Scientist: The target is the Staphylococcus sulfur carrier protein ThiS: MVNTKEVSLMNLNINGDAFEIDRLMTIAELIECLEIEGKRIAIELNGQVIKRSLWPTYTLSDNDQIEILEFVGGG

The starting antibody Fv, numbered sequentially along each chain, is: VH: EVQLVESGGGVVQPGGSLRLSCVASGFTVSDATINWVRQAPGKGLEWVAFVKPPANIRYYAESVRGRFTISRDDSKNTVFLQMDSLRPEDTAIYYCAKKDRDASRRIYSRVLGHWGQGTLVTVSS VL: QSALTQPASVSGSPGQSITISCTGTTSEIGDDTGVSWYQQHPGKAPKAIIFDNSKRPSGISNRFSGSKFGNTASLTISGLQAEDEADYYCAAAPNLANLLFGGGTKVTVL

The predicted pose of the binder on its target:
């Protein structure tokens, strides 16, 4: 008898689009999945900027609203 | 050598279902974003869906959202496209394609560097 | 959502240069986006020939070059050869989700 685990269908809203995901993740894990970990970006989560130092430990919640902003220029 | 081989196409009536397979070799599907792209006869390319490992971030074109489901089976190194509630406008050759990692320095850039041969889906009464 | 705008066809004689345009809105193809180009011979899968506006994948001839200015990307094929006769598609990622293709351009070598 095969035990089929139910996959929980969750969502993140990223830059205005709703994405389906299998599991919640940290901000750092999201950045890696999106393949942008080396980019000069800022993360705004539910209207608040989240410091880069918090990204590895900040766990996202279902239906979180995420804005990824790319910086350009002489920084 | 990176290769992708699609299968599972065929003829089906409107409202029917098909499951397409994309078997990968030369890389693991747990390490790459896999896309489905379709091309209706005599028409251009239309992006359909992707899945991004490991958390399986998925996104679908509006034309297929709610009817198609993309999934992975890492043990078979395979990505699937489950197509339900098929319509005549879904008739197309369906390609799976691998997004190349590090193809761009921009967050709004994407290149599909490796493509399969495609599998034909025909939806007609 | 409409496709990016490409001319339906472009033709040239062997040895000439031709250019294919690809135009969209600022949100579709503006300064923050990287455009890719795909060549498709009849009955074959597409093959990437340009990415990130101007870069060539390994194995792609330097006869293919790409550029983008404003909201218009261009693919130039220099030294046109018979095997360049194919359909060409541009693509842009207007967001982290979608990939938007152009309508395609048929290149004919006279």
């Amino acid at each position: 008898m095969v035990n089929t685990k139910e996959v929980s269908l969750m969502n993140l809203n990223i830059n205005g689009d709703a994405f389906e995901i299998d599991r919640l993740m940290t901000i750092a894990e999201l950045i890696e999945c999106l393949e942008i970990e080396g980019k000069r970006i800022a993360i705004e989560l539910n209207g608040q900027v989240i410091k880069r130092s918090l990204w590895p430990t900040y766990t996202l919640s279902d239906n979180d609203q995420i804005e990824i902003l790319e910086f350009v220029g002489g920084g | 050598e990176v290769q992708l081989v699609e299968s599972g196409g065929g003829v089906v009536q409107p409202g029917g279902s098909l499951r397409l397979s994309c078997v990968a070799s030369g890389f693991t599907v747990s390490d790459a974003t896999i896309n489905w792209v379709r091309q209706a006869p005599g028409k251009g390319l239309e992006w359909v869906a992707f899945v991004k490992p490991p958390a399986n971030i998925r996104y679908y074109a509006e034309s297929v959202r709610g009817r198609f489901t993309i999934s992975r089976d890492d043990s078979k190194n395979t990505v699937f496209l489950q197509m339900d509630s098929l319509r005549p406008e879904d008739t197309a050759i369906y390609y799976c394609a691998k997004k190349d990692r590090d193809a761009s320095r921009r967050i709004y850039s994407r290149v599909l560097g490796h493509w399969g041969q495609g599998t034909l889906v025909t939806v007609s009464s | 959502q409409s496709a990016l705008t490409q001319p339906a066809s472009v033709s040239g004689s062997p040895g000439q240069s031709i250019t294919i345009s690809c135009t969209g809105t600022t949100s579709e193809i503006g300064d923050d986006t990287g455009v890719s180009w795909y060549q498709q011979h009849p009955g074959k899968a597409p093959k990437a020939i340009i990415f990130d506006n101007s870069k060539r994948p390994s194995g792609i001839s330097n006869r293919f070059s790409g550029s983008k200015f404003g909201n218009t990307a261009s693919l130039t094929i220099s030294g046109l050869q018979a095997e360049d006769e194919a359909d060409y598609y541009c693509a842009a990622a207007p967001n982290l989700a979608n990939l938007l293709f152009g309508g395609g351009t048929k290149v004919t070598v006279l």

Colleague: All structures and outcomes here come from computational prediction, with nothing measured in an assay.

Scientist: Heavy-chain Arg101 forms salt bridges with the target's Glu35 and Glu37. How would binding shift with Arg101→Tyr?

Colleague: It is predicted to weaken sharply, with no reliable pose. This acidic loop probably favors a positive charge, which tyrosine lacks.

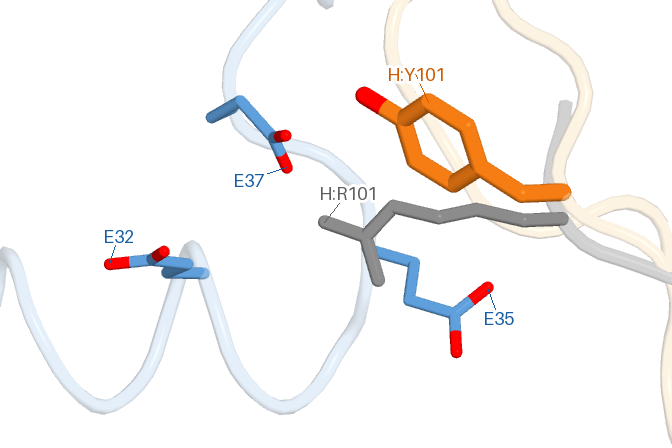
Heavy-chain Arg101→Tyr, laid onto the earlier pose near target Glu35 and Glu37, with the old side chain gray, the new orange and target residues blue. Throughout, dashed lines are the polar contacts of just the one model drawn; some don't hold up in repeat predictions, and the text doesn't count them.

Scientist: Heavy-chain Tyr59 hydrogen-bonds to the target's Asp17 and lies against Asp17, Ala18 and Phe19. Better or worse after Tyr59→Met?

Colleague: Worse, the prediction says. Methionine still meets Asp17 and Phe19 but loses Ala18 and the hydrogen bond, suggesting that both ring and hydroxyl are useful.

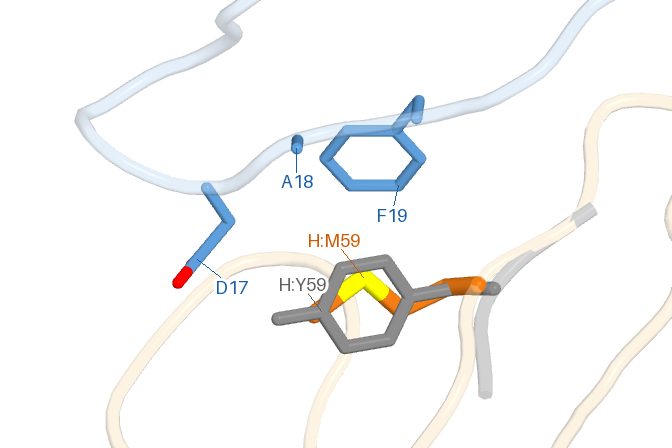
Heavy-chain Tyr59→Met with target Asp17, Ala18 and Phe19.

Scientist: Heavy-chain Ile57 nestles among the target's Phe19, Ile21, Met25 and Cys33. Does Ile57→Val help, or is it a liability?

Colleague: It's a predicted liability. Valine keeps all but Met25; being smaller, it may fill this hydrophobic patch less well.

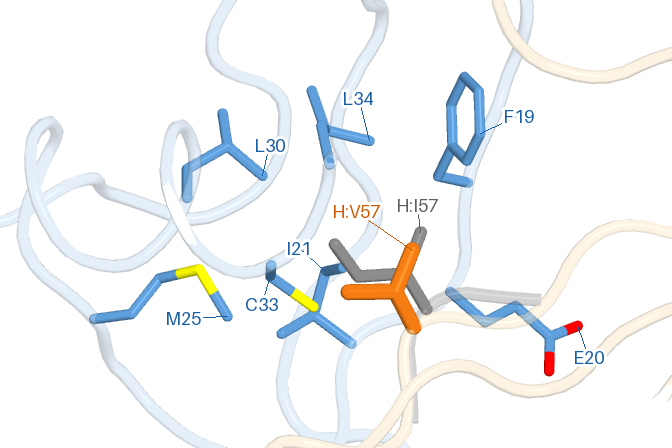
Heavy-chain Ile57→Val with target Phe19, Ile21, Met25 and Cys33.

Scientist: Heavy-chain Ile107 rests against the target's Ile36, Lys39 and Glu70. Judge Ile107→Arg: does binding drop?

Colleague: Yes, modelled binding drops. Arginine trades that packing for a hydrogen bond to the backbone of target Ile68, apparently a poor exchange.

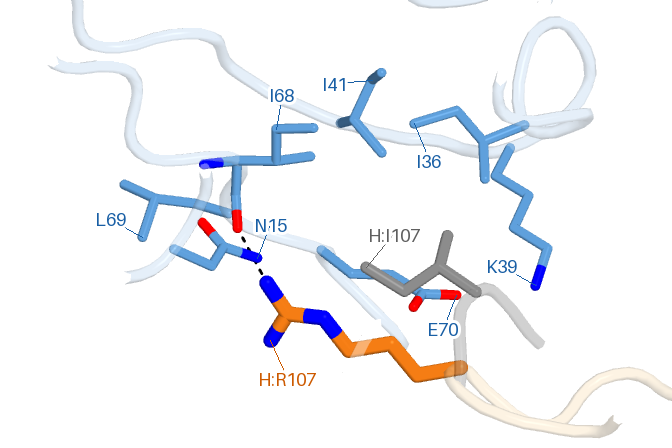
Heavy-chain Ile107→Arg with target Ile36, Lys39, Ile68 and Glu70.

Scientist: Take both those hydrophobic contacts together. Assess whether heavy-chain Ile57→Asp/Ile107→Met damages binding.

Colleague: It does; predicted binding suffers badly, and the pose becomes uncertain. Burying aspartate beside target Phe19 and Ile21 is plausibly costly, though the two mutations can't be separated.

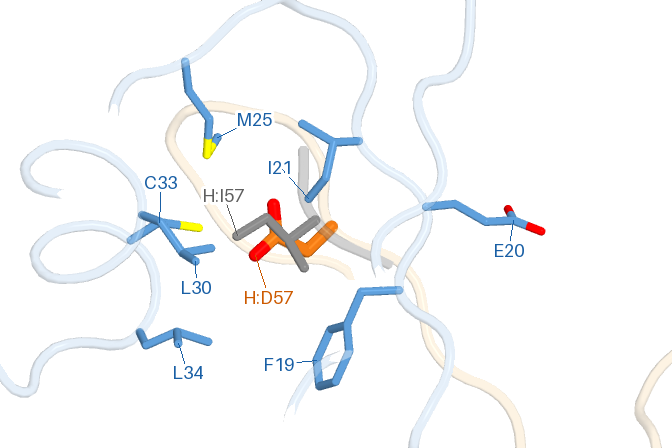
Heavy-chain Ile57→Asp with target Phe19, Ile21, Met25 and Cys33.

Scientist: How would binding shift with heavy-chain Ile57→Gly alone, at that same patch?

Colleague: It is expected to weaken greatly, with no dependable pose. Glycine presumably leaves the patch empty and loosens the loop.

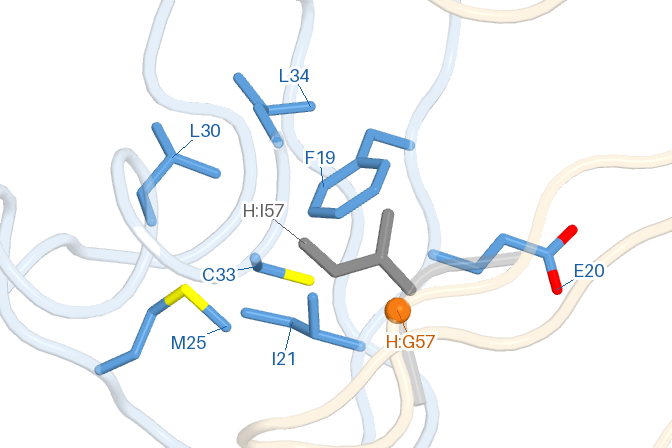
Heavy-chain Ile57→Gly with target Phe19, Ile21, Met25 and Cys33.

Scientist: Heavy-chain Arg106 only grazes the target's Lys39 and Glu70, where Ile107 packs. Better or worse after Arg106→Thr/Ile107→Gln?

Colleague: Worse, by prediction. Neither new residue holds a lasting contact, and heavy-chain Phe50 slips off target Phe19. Lost hydrophobic packing may be responsible, but either mutation could contribute.

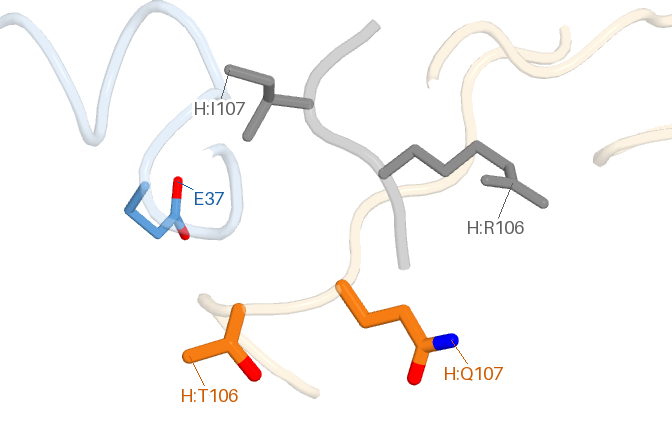
Heavy-chain Arg106→Thr/Ile107→Gln near target Glu37, with the old binder laid onto the new pose.

Scientist: Heavy-chain Pro53 brushes the target's Cys33, while Arg58 pairs backbones with target Glu20 and forms a salt bridge with Asp22. Is Pro53→Arg/Arg58→Leu an improvement or a liability?

Colleague: A severe liability in the model, which finds no convincing pose. Leucine can't make the salt bridge, and replacing proline may also reshape the loop.

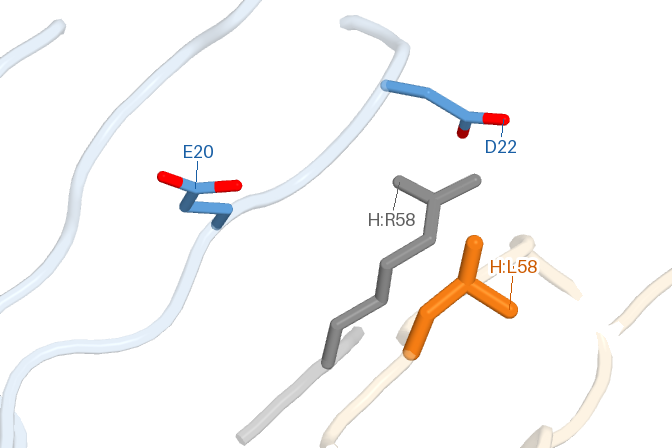
Heavy-chain Arg58→Leu with target Glu20 and Asp22.

Scientist: Heavy-chain Asn56 touches and hydrogen-bonds to the target's Asp22. Does binding drop with Asn56→Leu?

Colleague: Yes, predicted binding drops steeply, and no pose is trustworthy. Leucine is similar in size but can't donate that hydrogen bond, so polarity probably matters.

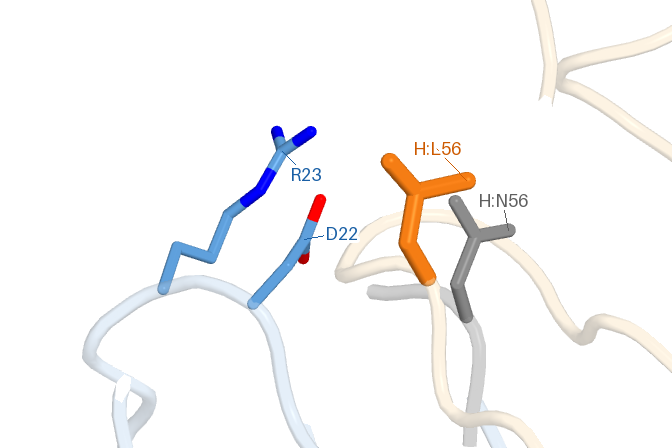
Heavy-chain Asn56→Leu with target Asp22 and Arg23.

Scientist: Heavy-chain Asp100 has no consistent contact with the target. Assess whether Asp100→Gly damages binding.

Colleague: It does; computed binding suffers. Glycine makes no contact either, but neighboring Arg101 stops packing against target Glu35. Perhaps aspartate helps hold the loop's shape.

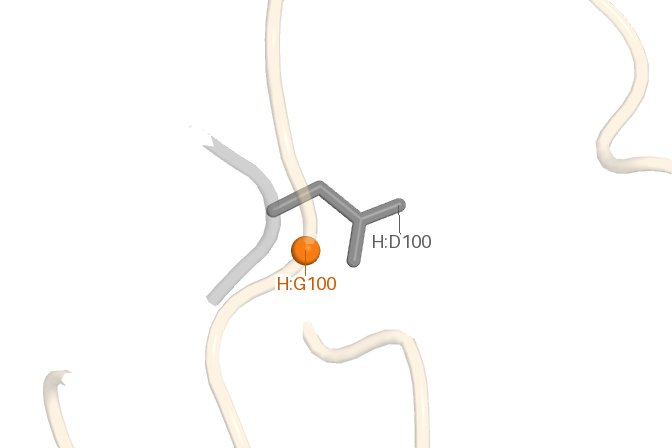
Heavy-chain Asp100→Gly, with no target residue close enough to draw.

Scientist: Heavy-chain Pro54 lightly touches the target's Arg23 and Cys33. How would binding shift with Pro54→Thr?

Colleague: It is predicted to strengthen, so this candidate becomes the template. Threonine's contacts are just as light; heavy-chain Pro53 now meets target Glu35, while heavy-chain Ala55 loses its backbone hydrogen bond with target Asp22. The loop may settle differently, but the contacts don't clearly explain the gain.

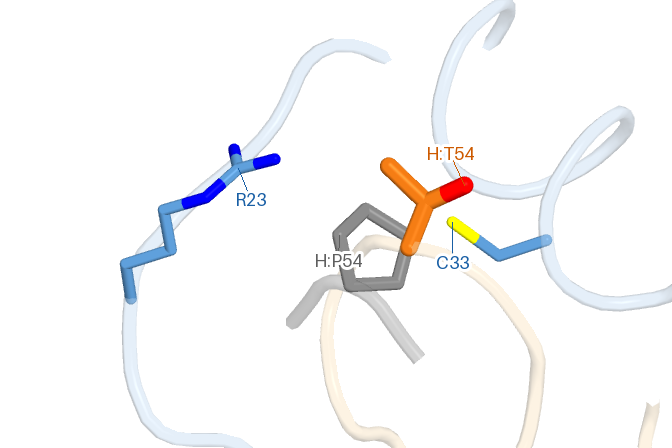
Heavy-chain Pro54→Thr with target Arg23 and Cys33.

Scientist: In this template, heavy-chain Lys99 forms a salt bridge with the target's Glu35, and Ile107 touches target Ile36 and Lys39. Better or worse after Lys99→Gln/Ile107→Phe?

Colleague: Better, as modelled, and both carry forward. Glutamine only skims Glu35, while phenylalanine extends the packing to target Ile41, Ile68 and Glu70. Heavy-chain Tyr108 loses its hydrogen bond to target Asn15. The ring suits that largely hydrophobic surface, but this pair alone can't assign credit.

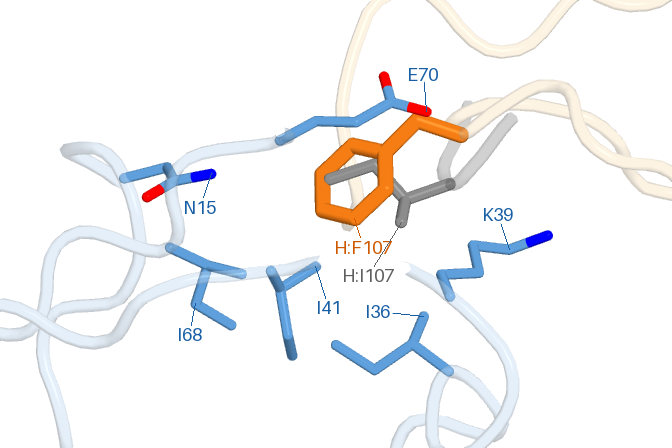
Heavy-chain Ile107→Phe with target Ile36, Lys39, Ile41, Ile68 and Glu70.

Scientist: Heavy-chain Arg58 now has salt bridges to both target Glu20 and Asp22, plus its backbone bond. Does Arg58→Ser help, or is it a liability?

Colleague: It's a major predicted liability. The backbone bond to Glu20 survives, but its packing and both salt bridges go, pointing to a need for the long, positive side chain.

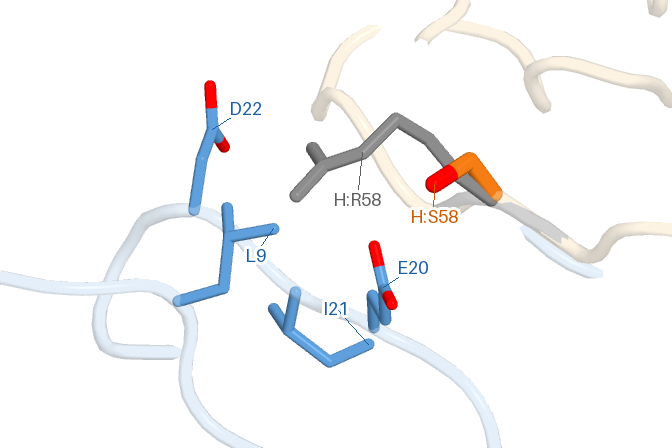
Heavy-chain Arg58→Ser with target Glu20 and Asp22.

Scientist: Heavy-chain Phe107 covers the target's Ile36, Lys39, Ile41, Ile68 and Glu70. Judge the reversal, Phe107→Ile: does binding drop?

Colleague: No, predicted binding holds about steady, and the template keeps phenylalanine. Isoleucine gives up Ile41 and Ile68, but its backbone hydrogen-bonds to Glu70, and the bond from heavy-chain Tyr108 to target Asn15 returns. Either hydrophobic residue seems to serve, so the earlier gain may owe more to Lys99→Gln.

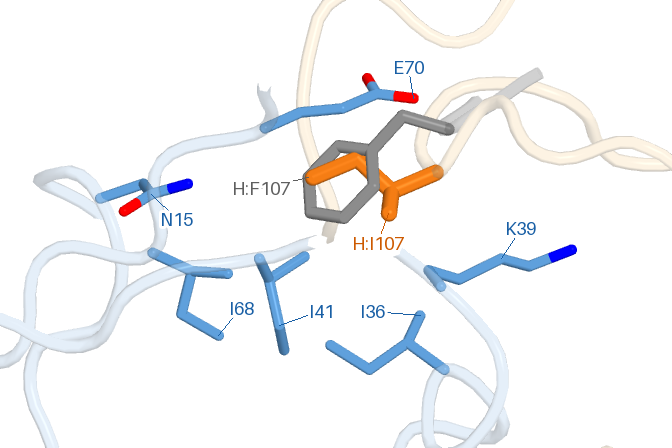
Heavy-chain Phe107→Ile with target Asn15, Ile36, Lys39, Ile41, Ile68 and Glu70.

Scientist: Light-chain Ala97 sits against the target's Asp17 and Phe19, and heavy-chain Arg58 holds target Glu20 and Asp22. Assess whether heavy-chain Arg58→Tyr/light-chain Ala97→Tyr damages binding.

Colleague: It does; expected binding suffers heavily, without a credible pose. Losing arginine's charge could suffice, as serine suggests, so the light-chain mutation's effect remains unknown.

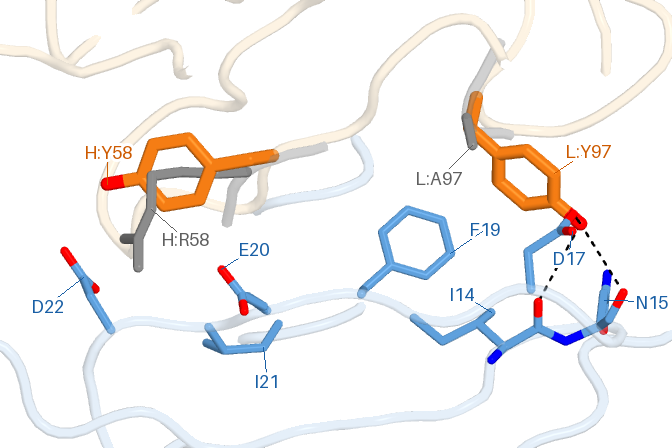
Heavy-chain Arg58→Tyr/light-chain Ala97→Tyr with target Asp17, Phe19, Glu20 and Asp22.

Scientist: Heavy-chain Tyr59 still hydrogen-bonds to the target's Asp17 and contacts Ala18 and Phe19. How would binding shift with Tyr59→Arg?

Colleague: It would likely weaken greatly; the model can't place the binder with confidence. Arginine could in principle pair with Asp17, but that seems no substitute for the ring's packing.

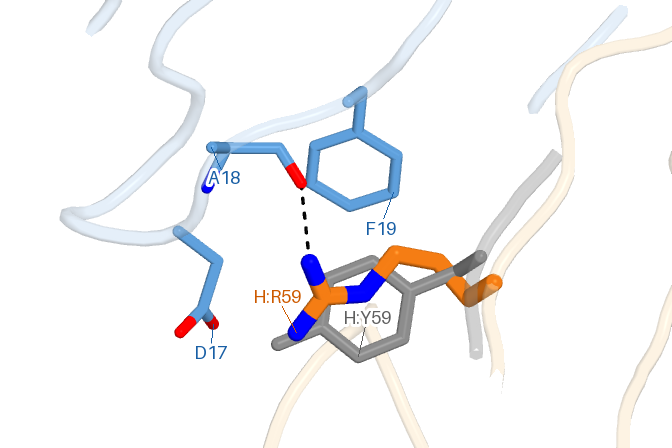
Heavy-chain Tyr59→Arg with target Asp17, Ala18 and Phe19.

Scientist: And at those same contacts, better or worse after heavy-chain Tyr59→Pro?

Colleague: Much worse in the prediction, again with no settled pose. Proline lacks the aromatic ring and hydroxyl, and may distort the backbone next to heavy-chain Arg58.

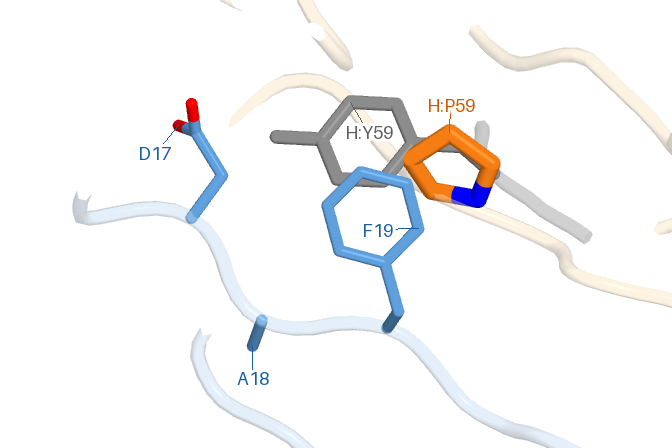
Heavy-chain Tyr59→Pro with target Asp17, Ala18 and Phe19.

Scientist: Heavy-chain Ile57 currently touches the target's Phe19, Ile21 and Met25. Does Ile57→Leu help, or is it a liability?

Colleague: It improves predicted binding and joins the template. Leucine meets Phe19, Ile21 and Cys33. Heavy-chain Lys52 gains a hydrogen bond to the backbone of target Cys33, though heavy-chain Arg101 loses its salt bridge with target Glu37. Valine touched the same three residues and fared worse, so leucine's size and shape probably make the difference.

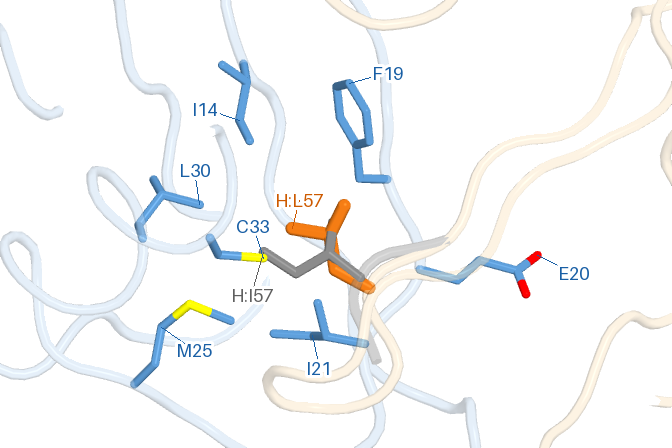
Heavy-chain Ile57→Leu with target Phe19, Ile21, Met25 and Cys33.

Scientist: Which candidate is best overall?

Colleague: That one, carrying heavy-chain Pro54→Thr/Ile57→Leu/Lys99→Gln/Ile107→Phe. It is predicted to bind far better than the start, with a confidently modelled interface.

Its sequence is: VH: EVQLVESGGGVVQPGGSLRLSCVASGFTVSDATINWVRQAPGKGLEWVAFVKPTANLRYYAESVRGRFTISRDDSKNTVFLQMDSLRPEDTAIYYCAKQDRDASRRFYSRVLGHWGQGTLVTVSS VL: QSALTQPASVSGSPGQSITISCTGTTSEIGDDTGVSWYQQHPGKAPKAIIFDNSKRPSGISNRFSGSKFGNTASLTISGLQAEDEADYYCAAAPNLANLLFGGGTKVTVL

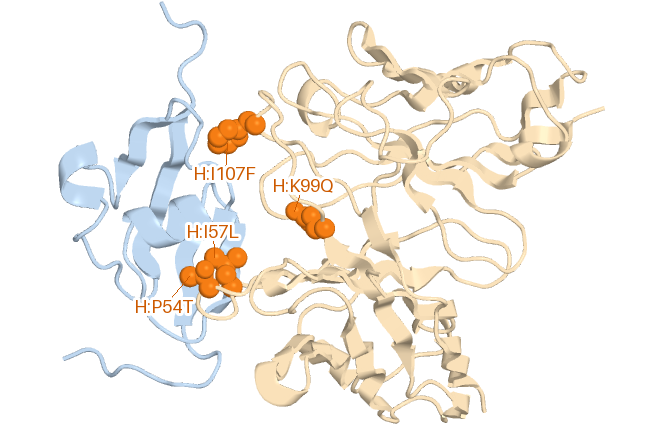
The final complex, with the target pale blue, the binder pale orange and side chains that differ from the start as orange spheres.

Scientist: What does this target want from a binder?

Colleague: The predictions favor a closely fitted heavy-chain stretch along the target's Asp17 to Asp22: Asn56 to hydrogen-bond with Asp22, leucine at 57 for the Phe19, Ile21 and Cys33 patch, Arg58 for Glu20 and Asp22, and Tyr59 for Asp17 through Phe19.

Elsewhere on the heavy chain, they favor Arg101 near target Glu35 and a hydrophobic residue at 107, phenylalanine or isoleucine, against target Ile36 and Lys39. Thr54 and Asp100 appear to help indirectly, and position 99 needs no positive charge. They disfavor shrinking 57, making 57 or 107 polar, putting glycine at 100, and replacing Asn56, Arg58, Tyr59 or Arg101 with side chains that give up their particular contacts.